Designing a small binder for a bacterial NIPSNAP family protein

How can a small helical protein cover a surface that is both oily and polar? This site on a bacterial NIPSNAP family protein combines hydrophobic side chains on β-strands, backbone groups seeking hydrogen bonds, and scattered charges. A binder has to bury the first without stranding the others.

Target sequence: MSAIDDDARRLVEIRAYRLKPGTRDDFHAAVTHDALPMVRAYGMDVVTHGPVPNDDNGYFLVRSFASLAELTAQEDEFYGSAPWREGPRESLVSRIETYVDTLLWLGPAAIADLRAGNPPPSVVA

Starting binder, an 81-residue minibinder: MTTYEALLQAVQLALEVHDAYKEAKAEGDEERMEALRKEHARLARDLGEFAGYDDYDISNEEGKRAYIASFEGMKDIKDYR

Modelled complex:
């Protein structure tokens, strides 16, 4: 049994969004098809993302990093880049009412749970 | 409660704290801003403890930085780069 879980902790950023009413489906599509492919190609680890069940305007994006220094450097570079600023940024930002980031250290088992546990859209009317 | 369900709860609570923080900041209420910073840090700590990893030991420099970085996520939408 590997002890890797205790030594492989990562800094997790939970970005919580409140979106403008009526915009979430379009926001989710733009995040999924336009923004996150760029984020992943840059090299950031996208753990999970999606709408909040039972909150029509709620959305989340979860990423992981090796450290706060890495998070800061990667986000400064990516979000400062011309492809982002001249590409999908305005479409996404225009739909956001507000957002807040929560950072915490999680082990690989918790991160794996988050990757695997991203639920399908709610099927309950 | 699953890790995913705990994530969803943390998302909801962070947005509520964020709303209150913006209100306190607009009023110049420094005491309430500080209390809300501590509440946000406690929310992150609770999720970490639930997920089986408690790295919010503030005697640890990385834990201190995680608290600070989490709180700094309470930004205006104009700061979204």
């Amino acid at each position: 049994m590997s002890a890797i879980d205790d030594d492989a902790r990562r800094l997790v950023e939970i970005r919580a969004y409140r979106l403008k009413p009526g915009t979430r489906d379009d926001f989710h599509a733009a995040v999924t098809h336009d923004a996150l492919p760029m984020v992943r190609a840059y090299g950031m680890d996208v753990v999970t993302h999606g709408p909040v069940p039972n909150d029509d305007n709620g959305y989340f994006l979860v990423r992981s990093f090796a450290s706060l220094a890495e998070l800061t450097a990667q986000e400064d570079e990516f979000y400062g880049s011309a492809p982002w600023r001249e590409g999908p940024r305005e479409s996404l930002v225009s739909r956001i009412e507000t957002y807040v980031d929560t950072l915490l250290w999680l082990g690989p088992a918790a991160i794996a749970d988050l990757r695997a546990g991203n639920p399908p859209p709610s099927v309950v009317a | 409660m699953t890790t995913y369900e705990a994530l969803l709860q943390a998302v909801q609570l962070a947005l509520e704290v964020h709303d209150a923080y913006k209100e306190a900041k607009a009023e110049g209420d420094e005491e309430r801003m500080e209390a809300l910073r501590k509440e946000h840090a406690r929310l992150a700590r609770d999720l970490g403890e639930f997920a089986g990893y408690d790295d919010y030991d503030i005697s640890n420099e990385e834990g201190k930085r995680a608290y600070i970085a989490s709180f700094e996520g309470m930004k205006d939408i104009k700061d979204y780069r």

All structures and binding outcomes here are computed, and none has been checked by experiment. Each variant is made from the best design so far, called the reference, and compared with it. Edits always refer to the binder.

1. How does A10F/Q12E/K22H compare with the starting design? Prediction: The modelled interface improves, and this variant becomes the reference. In the binder's first helix, Phe10 reaches target Ile14 and Thr102, where alanine made no lasting contact. Glu12 meets target Val52 and hydrogen-bonds to Asn54, while His22 rests against target Thr98 without lysine's hydrogen bond. Added burial and the new polar contact could both help, but their shares cannot be separated.

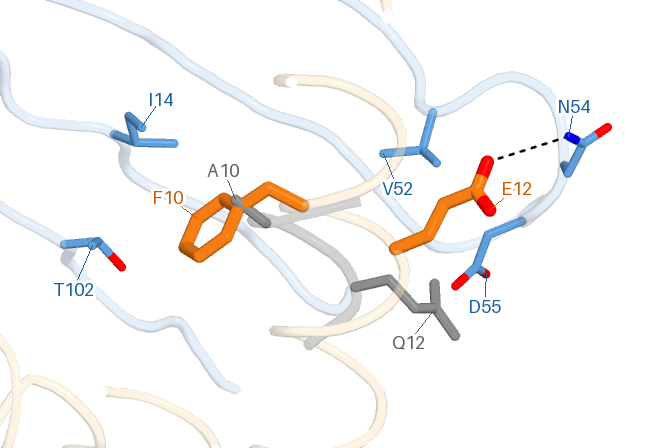
Q12E and A10F near target Ile14, Val52, Asn54 and Thr102, with old side chains gray, new ones orange and target residues blue. Each close-up shows one of several predicted models, with close polar atoms joined by dashes; the discussion ignores those that don't recur across predictions.

2. What does D79V/R81N do in the binder's tail? Prediction: Binding is about unchanged, so the reference stays. Position 79 only grazes the target either way. Asn81 gives up arginine's salt bridges to target Glu75 and Asp76, suggesting that these charge pairs contribute little overall.

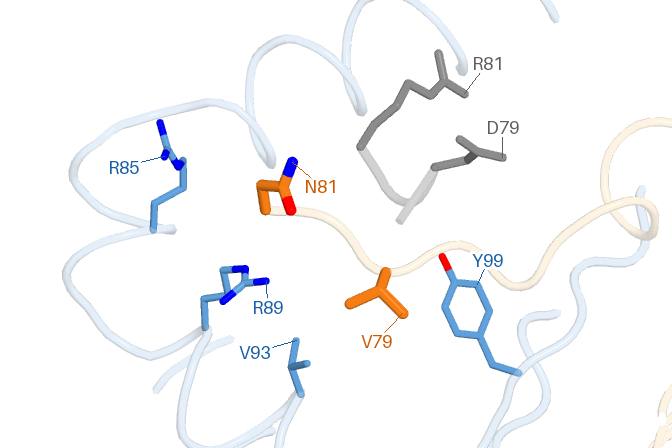
R81N and D79V near target Arg85, Arg89 and Tyr99, with the old binder laid onto the new pose.

3. How does Y4W/H18Y/D79R fare? Prediction: It comes out behind and is dropped. In the first helix, Trp4 keeps target Gly117 and Asn118 but loses Phe60 and Leu114. Tyr18 hydrogen-bonds to target Thr98, giving up histidine's contacts with Tyr99 and Val100, and Arg79 stays marginal. The larger rings may fit poorly, though neither is tested alone.

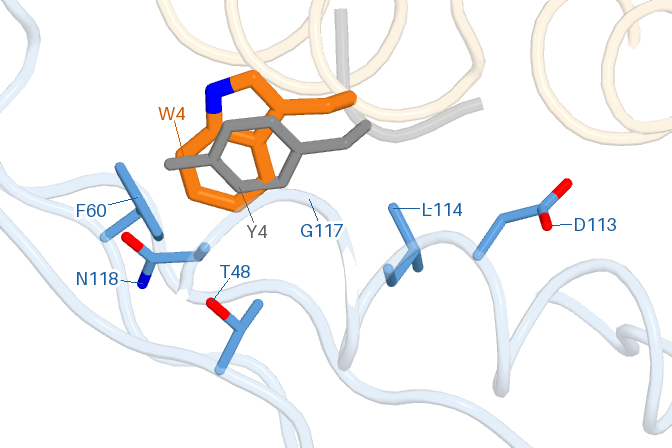
Y4W beside target Phe60, Leu114, Gly117 and Asn118.

4. What follows from F10K/E12H? Prediction: The modelled interface deteriorates, and the reference is kept. Lys10 loses the ring's contacts with target Ile14 and Thr102. His12 exchanges target Val52 and Asn54 for a hydrogen bond to Asp55. A charged side chain plausibly suits the patch at Ile14 poorly, but either edit could be responsible.

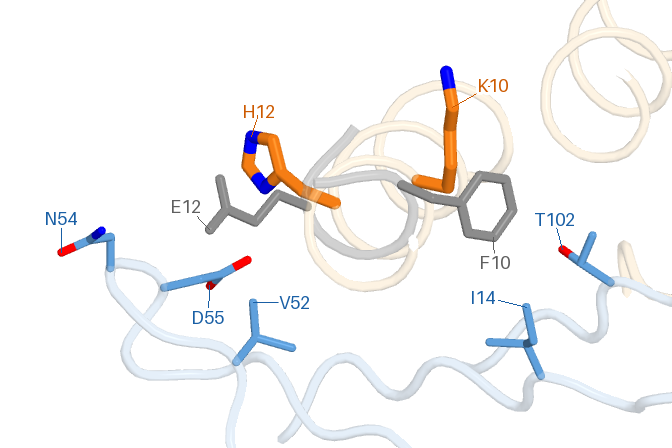
E12H and F10K near target Ile14, Asn54, Asp55 and Thr102.

5. Does L8V/E12Q/E72K change the picture? Prediction: The variant finishes roughly level and is not adopted. The shorter Val8 retains target Pro53 but no longer reaches Phe60. Gln12 keeps target Val52 and hydrogen-bonds to the Pro53 backbone instead of Asn54, so a negative charge seems unnecessary here. Position 72, in the third helix, stays off the interface.

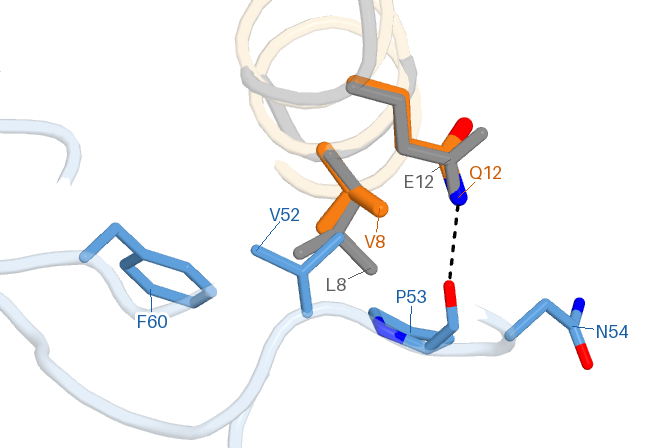
E12Q and L8V beside target Val52, Pro53, Asn54 and Phe60.

6. What is the effect of L15S/H22P/G73W? Prediction: The combination is expected to weaken binding and is discarded. Binder Leu15 lay across target Ala16, Tyr17 and Arg18, which the small, polar serine cannot cover. Pro22 loses target Thr98 and may disturb the first helix, while Trp73 in the tail adds no firm contact. Any of these could contribute.

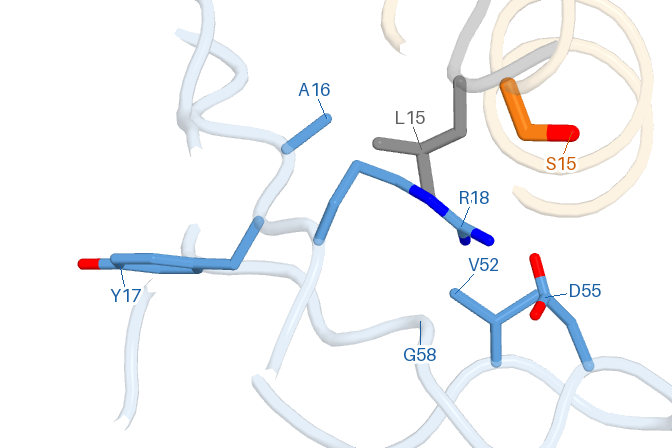
L15S near target Ala16, Tyr17, Arg18 and Asp55.

7. Where does A44P/L47E/D55A land? Prediction: It falls behind the reference, which stays. In the second helix, Glu47 loses leucine's hydrophobic contact with target Leu104, and Pro44 introduces a likely helix breaker. Loop residue Ala55 gains a backbone hydrogen bond to that same leucine. The whole binder also shifts, making the loss hard to assign.

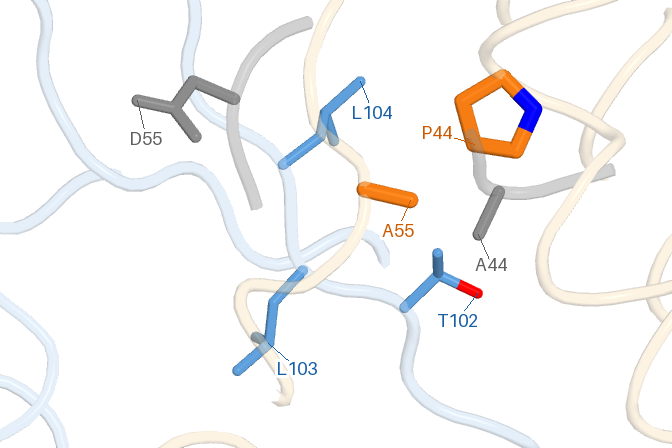
D55A and A44P near target Thr102, Leu103 and Leu104, with the old binder laid onto the new pose.

8. What happens with L7G/E62D? Prediction: Computed binding holds about steady, and the edits are not kept. Gly7 abandons the first helix's leucine contacts with target Ile14, Phe60, Val62 and Leu114. Asp62, in the third helix, loses a faint touch on target Trp105. The contacts do not explain why removing so much hydrophobic packing is tolerated.

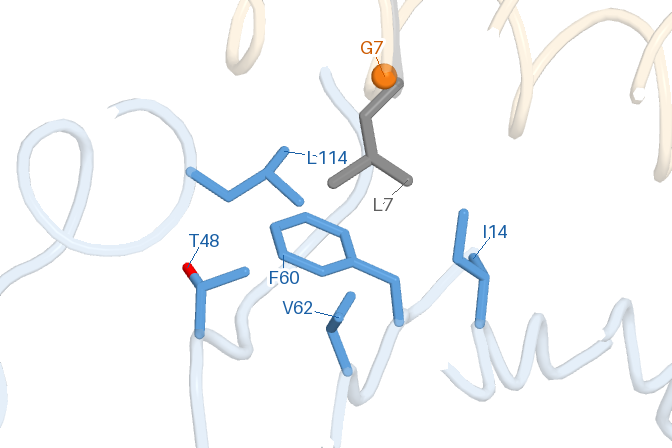
L7G among target Ile14, Phe60, Val62 and Leu114.

9. How does the third helix respond to G63D/S70T? Prediction: Binding is improved in the model, making this the new reference. Asp63 forms a salt bridge with target Arg9 where glycine had no steady partner. Serine only skimmed the target strand, whereas Thr70 sits against its Thr102 and hydrogen-bonds to its Leu103 backbone. Charge pairing and a snugger fit are both plausible causes.

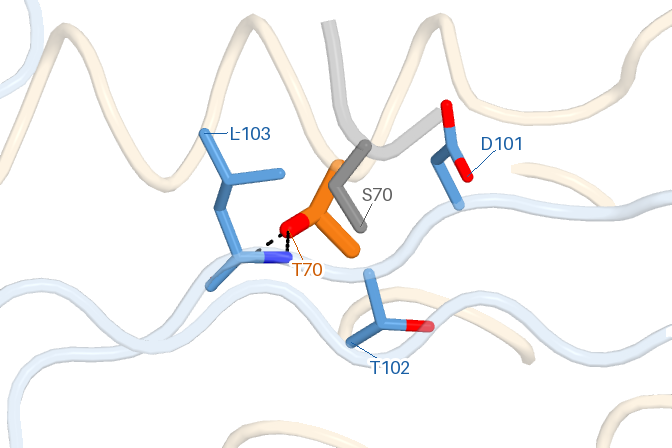
S70T beside target Asp101, Thr102 and Leu103.

10. What does H18N do on its own? Prediction: It is expected to strengthen binding and joins the reference. Asn18 keeps target Val100 and replaces histidine's hydrogen bond to the Tyr99 backbone with one to Thr98. Tyr18 also bonded to that threonine in variant 3 but lost the valine, so a compact polar group may fit this strand better.

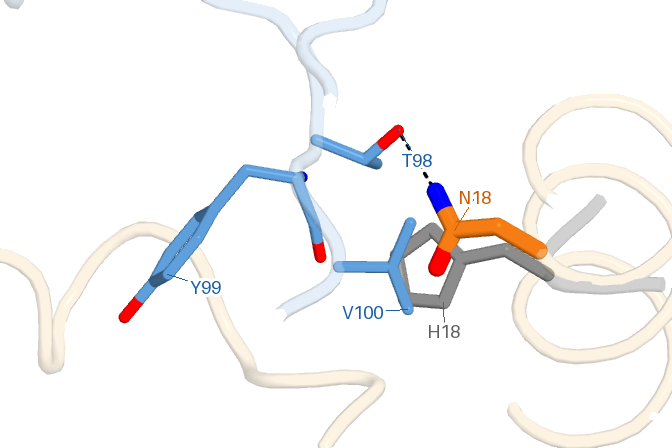
H18N beside target Thr98, Tyr99 and Val100.

11. How does H22R/R65H compare? Prediction: The modelled interface deteriorates, so both edits are left behind. Arg22 touches target Thr98 just as histidine did. In the third helix, His65 loses arginine's contact with target Leu68, and binder Glu62 loses its hold there too. That points tentatively to position 65.

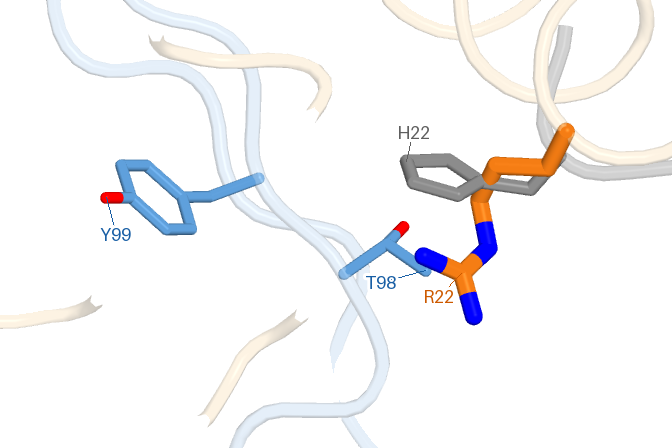
H22R near target Thr98 and Tyr99.

12. What comes of D55M? Prediction: It makes no clear difference, and the reference stands. In this binder loop, aspartate had no lasting partner and methionine only brushes target Trp105. Extra hydrophobicity probably offers little when it is not buried.

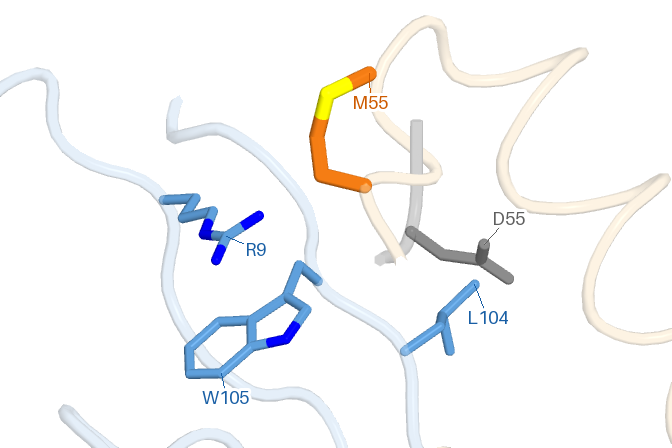
D55M near target Arg9, Leu104 and Trp105.

13. What does E62W/R81L bring? Prediction: Modelled binding is reduced, and the variant is set aside. Trp62 leaves target Leu68 and Trp105 for Met1 and Arg9. Leu81 trades its predecessor's salt bridges for a hydrophobic pocket including target Tyr17, Phe27, Val31 and Trp84. The binder shifts and its Asp63 loses a hydrogen bond to target Trp105, so the pocket may come at the expense of fit elsewhere.

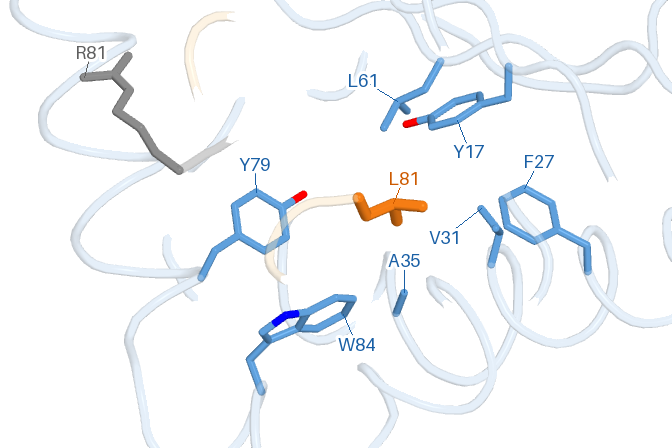
R81L among target Tyr17, Phe27, Val31 and Trp84, with the old binder laid onto the new pose.

14. How does Y4E affect the start of the first helix? Prediction: The result is essentially a tie, leaving the reference in place. Tyrosine touched target Phe60, Leu114, Gly117 and Asn118, while glutamate keeps only Gly117. The ring's contacts appear dispensable.

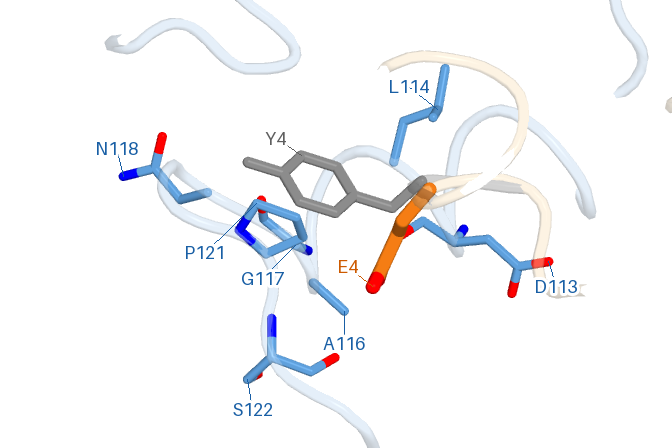
Y4E near target Asp113, Leu114, Gly117 and Asn118.

15. And Y4I/D79T? Prediction: Expected binding hardly moves, and neither edit is carried forward. Ile4 likewise retains only target Gly117, while Thr79 adds a hydrogen bond to target Tyr99 without evident benefit. This tolerance suggests that the contacts lost at position 4 do not by themselves explain variant 3.

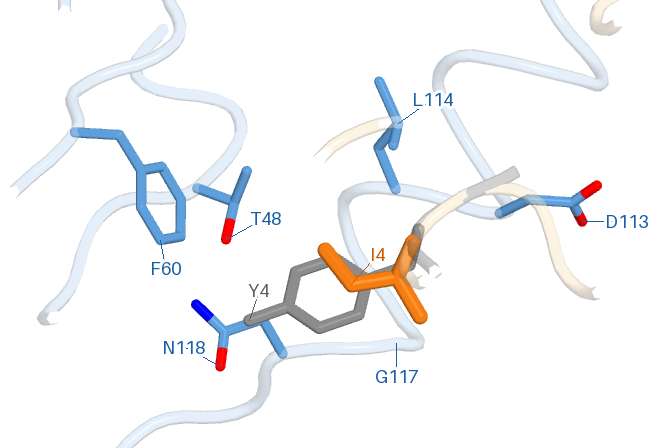
Y4I near target Phe60, Leu114 and Gly117.

16. What does Y80F do to the tail? Prediction: It draws about even, so tyrosine stays. Without the hydroxyl, Phe80 loses hydrogen bonds to target Arg15 and Tyr17, but it keeps Val93 and Tyr99 and adds Trp84, Ile96 and a backbone bond to Tyr99. The gains may offset the losses.

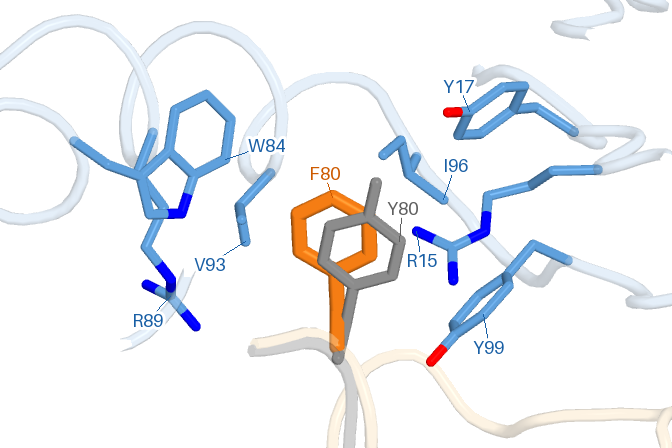
Y80F among target Arg15, Tyr17, Trp84, Val93, Ile96 and Tyr99.

17. How does D55E/T70S/M74Y perform? Prediction: It comes out far behind and is rejected. Glu55 remains off the interface, Ser70 keeps threonine's contacts with target Thr102 and Leu103, and tail residue Tyr74 touches target Val100 as methionine did. Elsewhere, binder His40 loses its packing against target Val100 and Thr102. The bulkier Tyr74 or missing threonine methyl might unsettle this area, but the contacts hardly explain so large a drop.

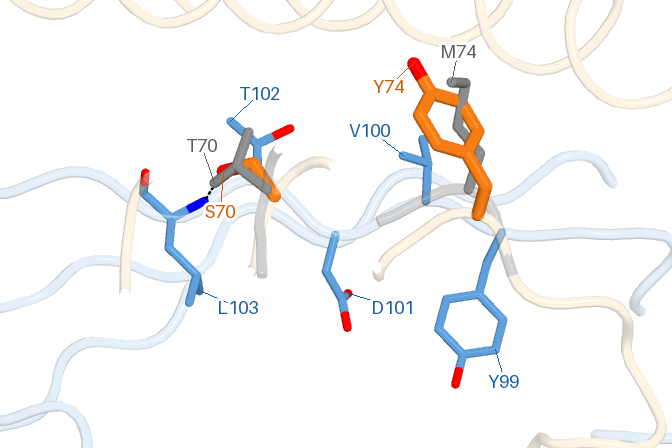
T70S and M74Y along target Val100, Asp101, Thr102 and Leu103.

18. What results from Y53F/D63Q/Y80I? Prediction: Binding is about unchanged in the model, and the reference is retained. Loop residue Phe53 loosens against target Arg9 and Trp105, and Gln63 loses aspartate's bonds to both. Ile80 keeps target Val93 and Tyr99 but loses Arg15 and Tyr17. The Arg9 salt bridge thus looks nonessential, although a new bond from binder Tyr56 to the target's Leu103 backbone may compensate.

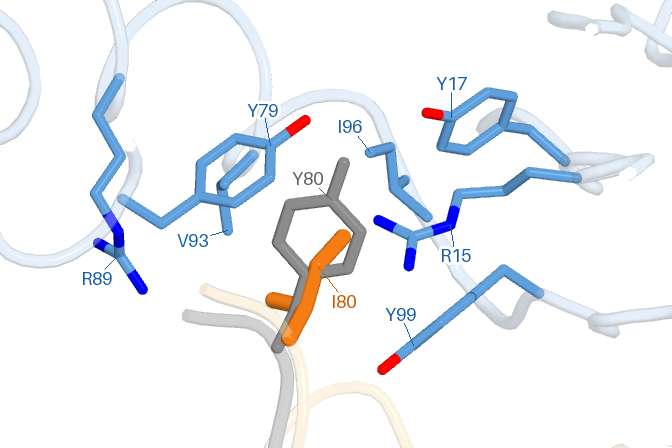
Y80I near target Arg15, Tyr17, Val93 and Tyr99.

The best design is variant 10, carrying A10F/Q12E/H18N/K22H/G63D/S70T. It comes out far ahead of the start in the prediction, with a confidently modelled interface.

Final sequence: MTTYEALLQFVELALEVNDAYHEAKAEGDEERMEALRKEHARLARDLGEFAGYDDYDISNEEDKRAYIATFEGMKDIKDYR

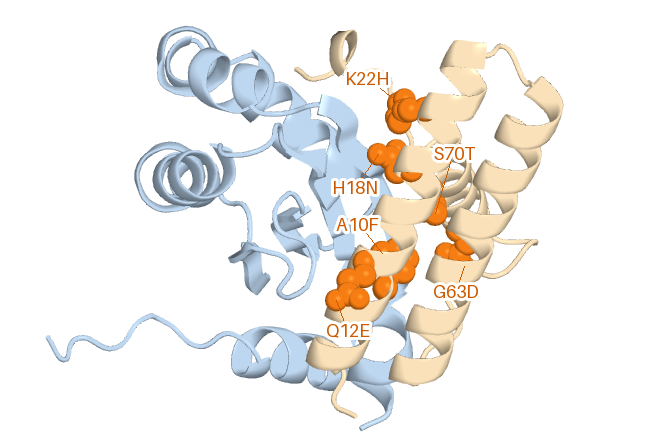
The final complex, with the target pale blue, the binder pale orange and side chains that differ from the start as orange spheres.

What does this target want from a binder? The predictions favor close coverage of its strands. The best-isolated preference is for compact, polar Asn18 beside target Thr98 and Val100. Evidence from combined edits supports an aromatic ring at binder position 10 against target Ile14, leucines at 15 and 47 against target Ala16 and Leu104, and a hydrogen-bonding side chain at 12 near target Val52. It also favors keeping Thr70 and Met74 along the target strand from Val100 to Leu103, and Arg65 and Glu62 by target Leu68. An acid at 63 accompanies a predicted gain but seems replaceable.

The predictions are more permissive at binder positions 4, 7, 8 and 79, and accept several hydrophobic side chains at 80. They argue against prolines in the helices, charges at 10 or 47, and added bulk at 18, 62 or 74, although each of those edits appears only in combination.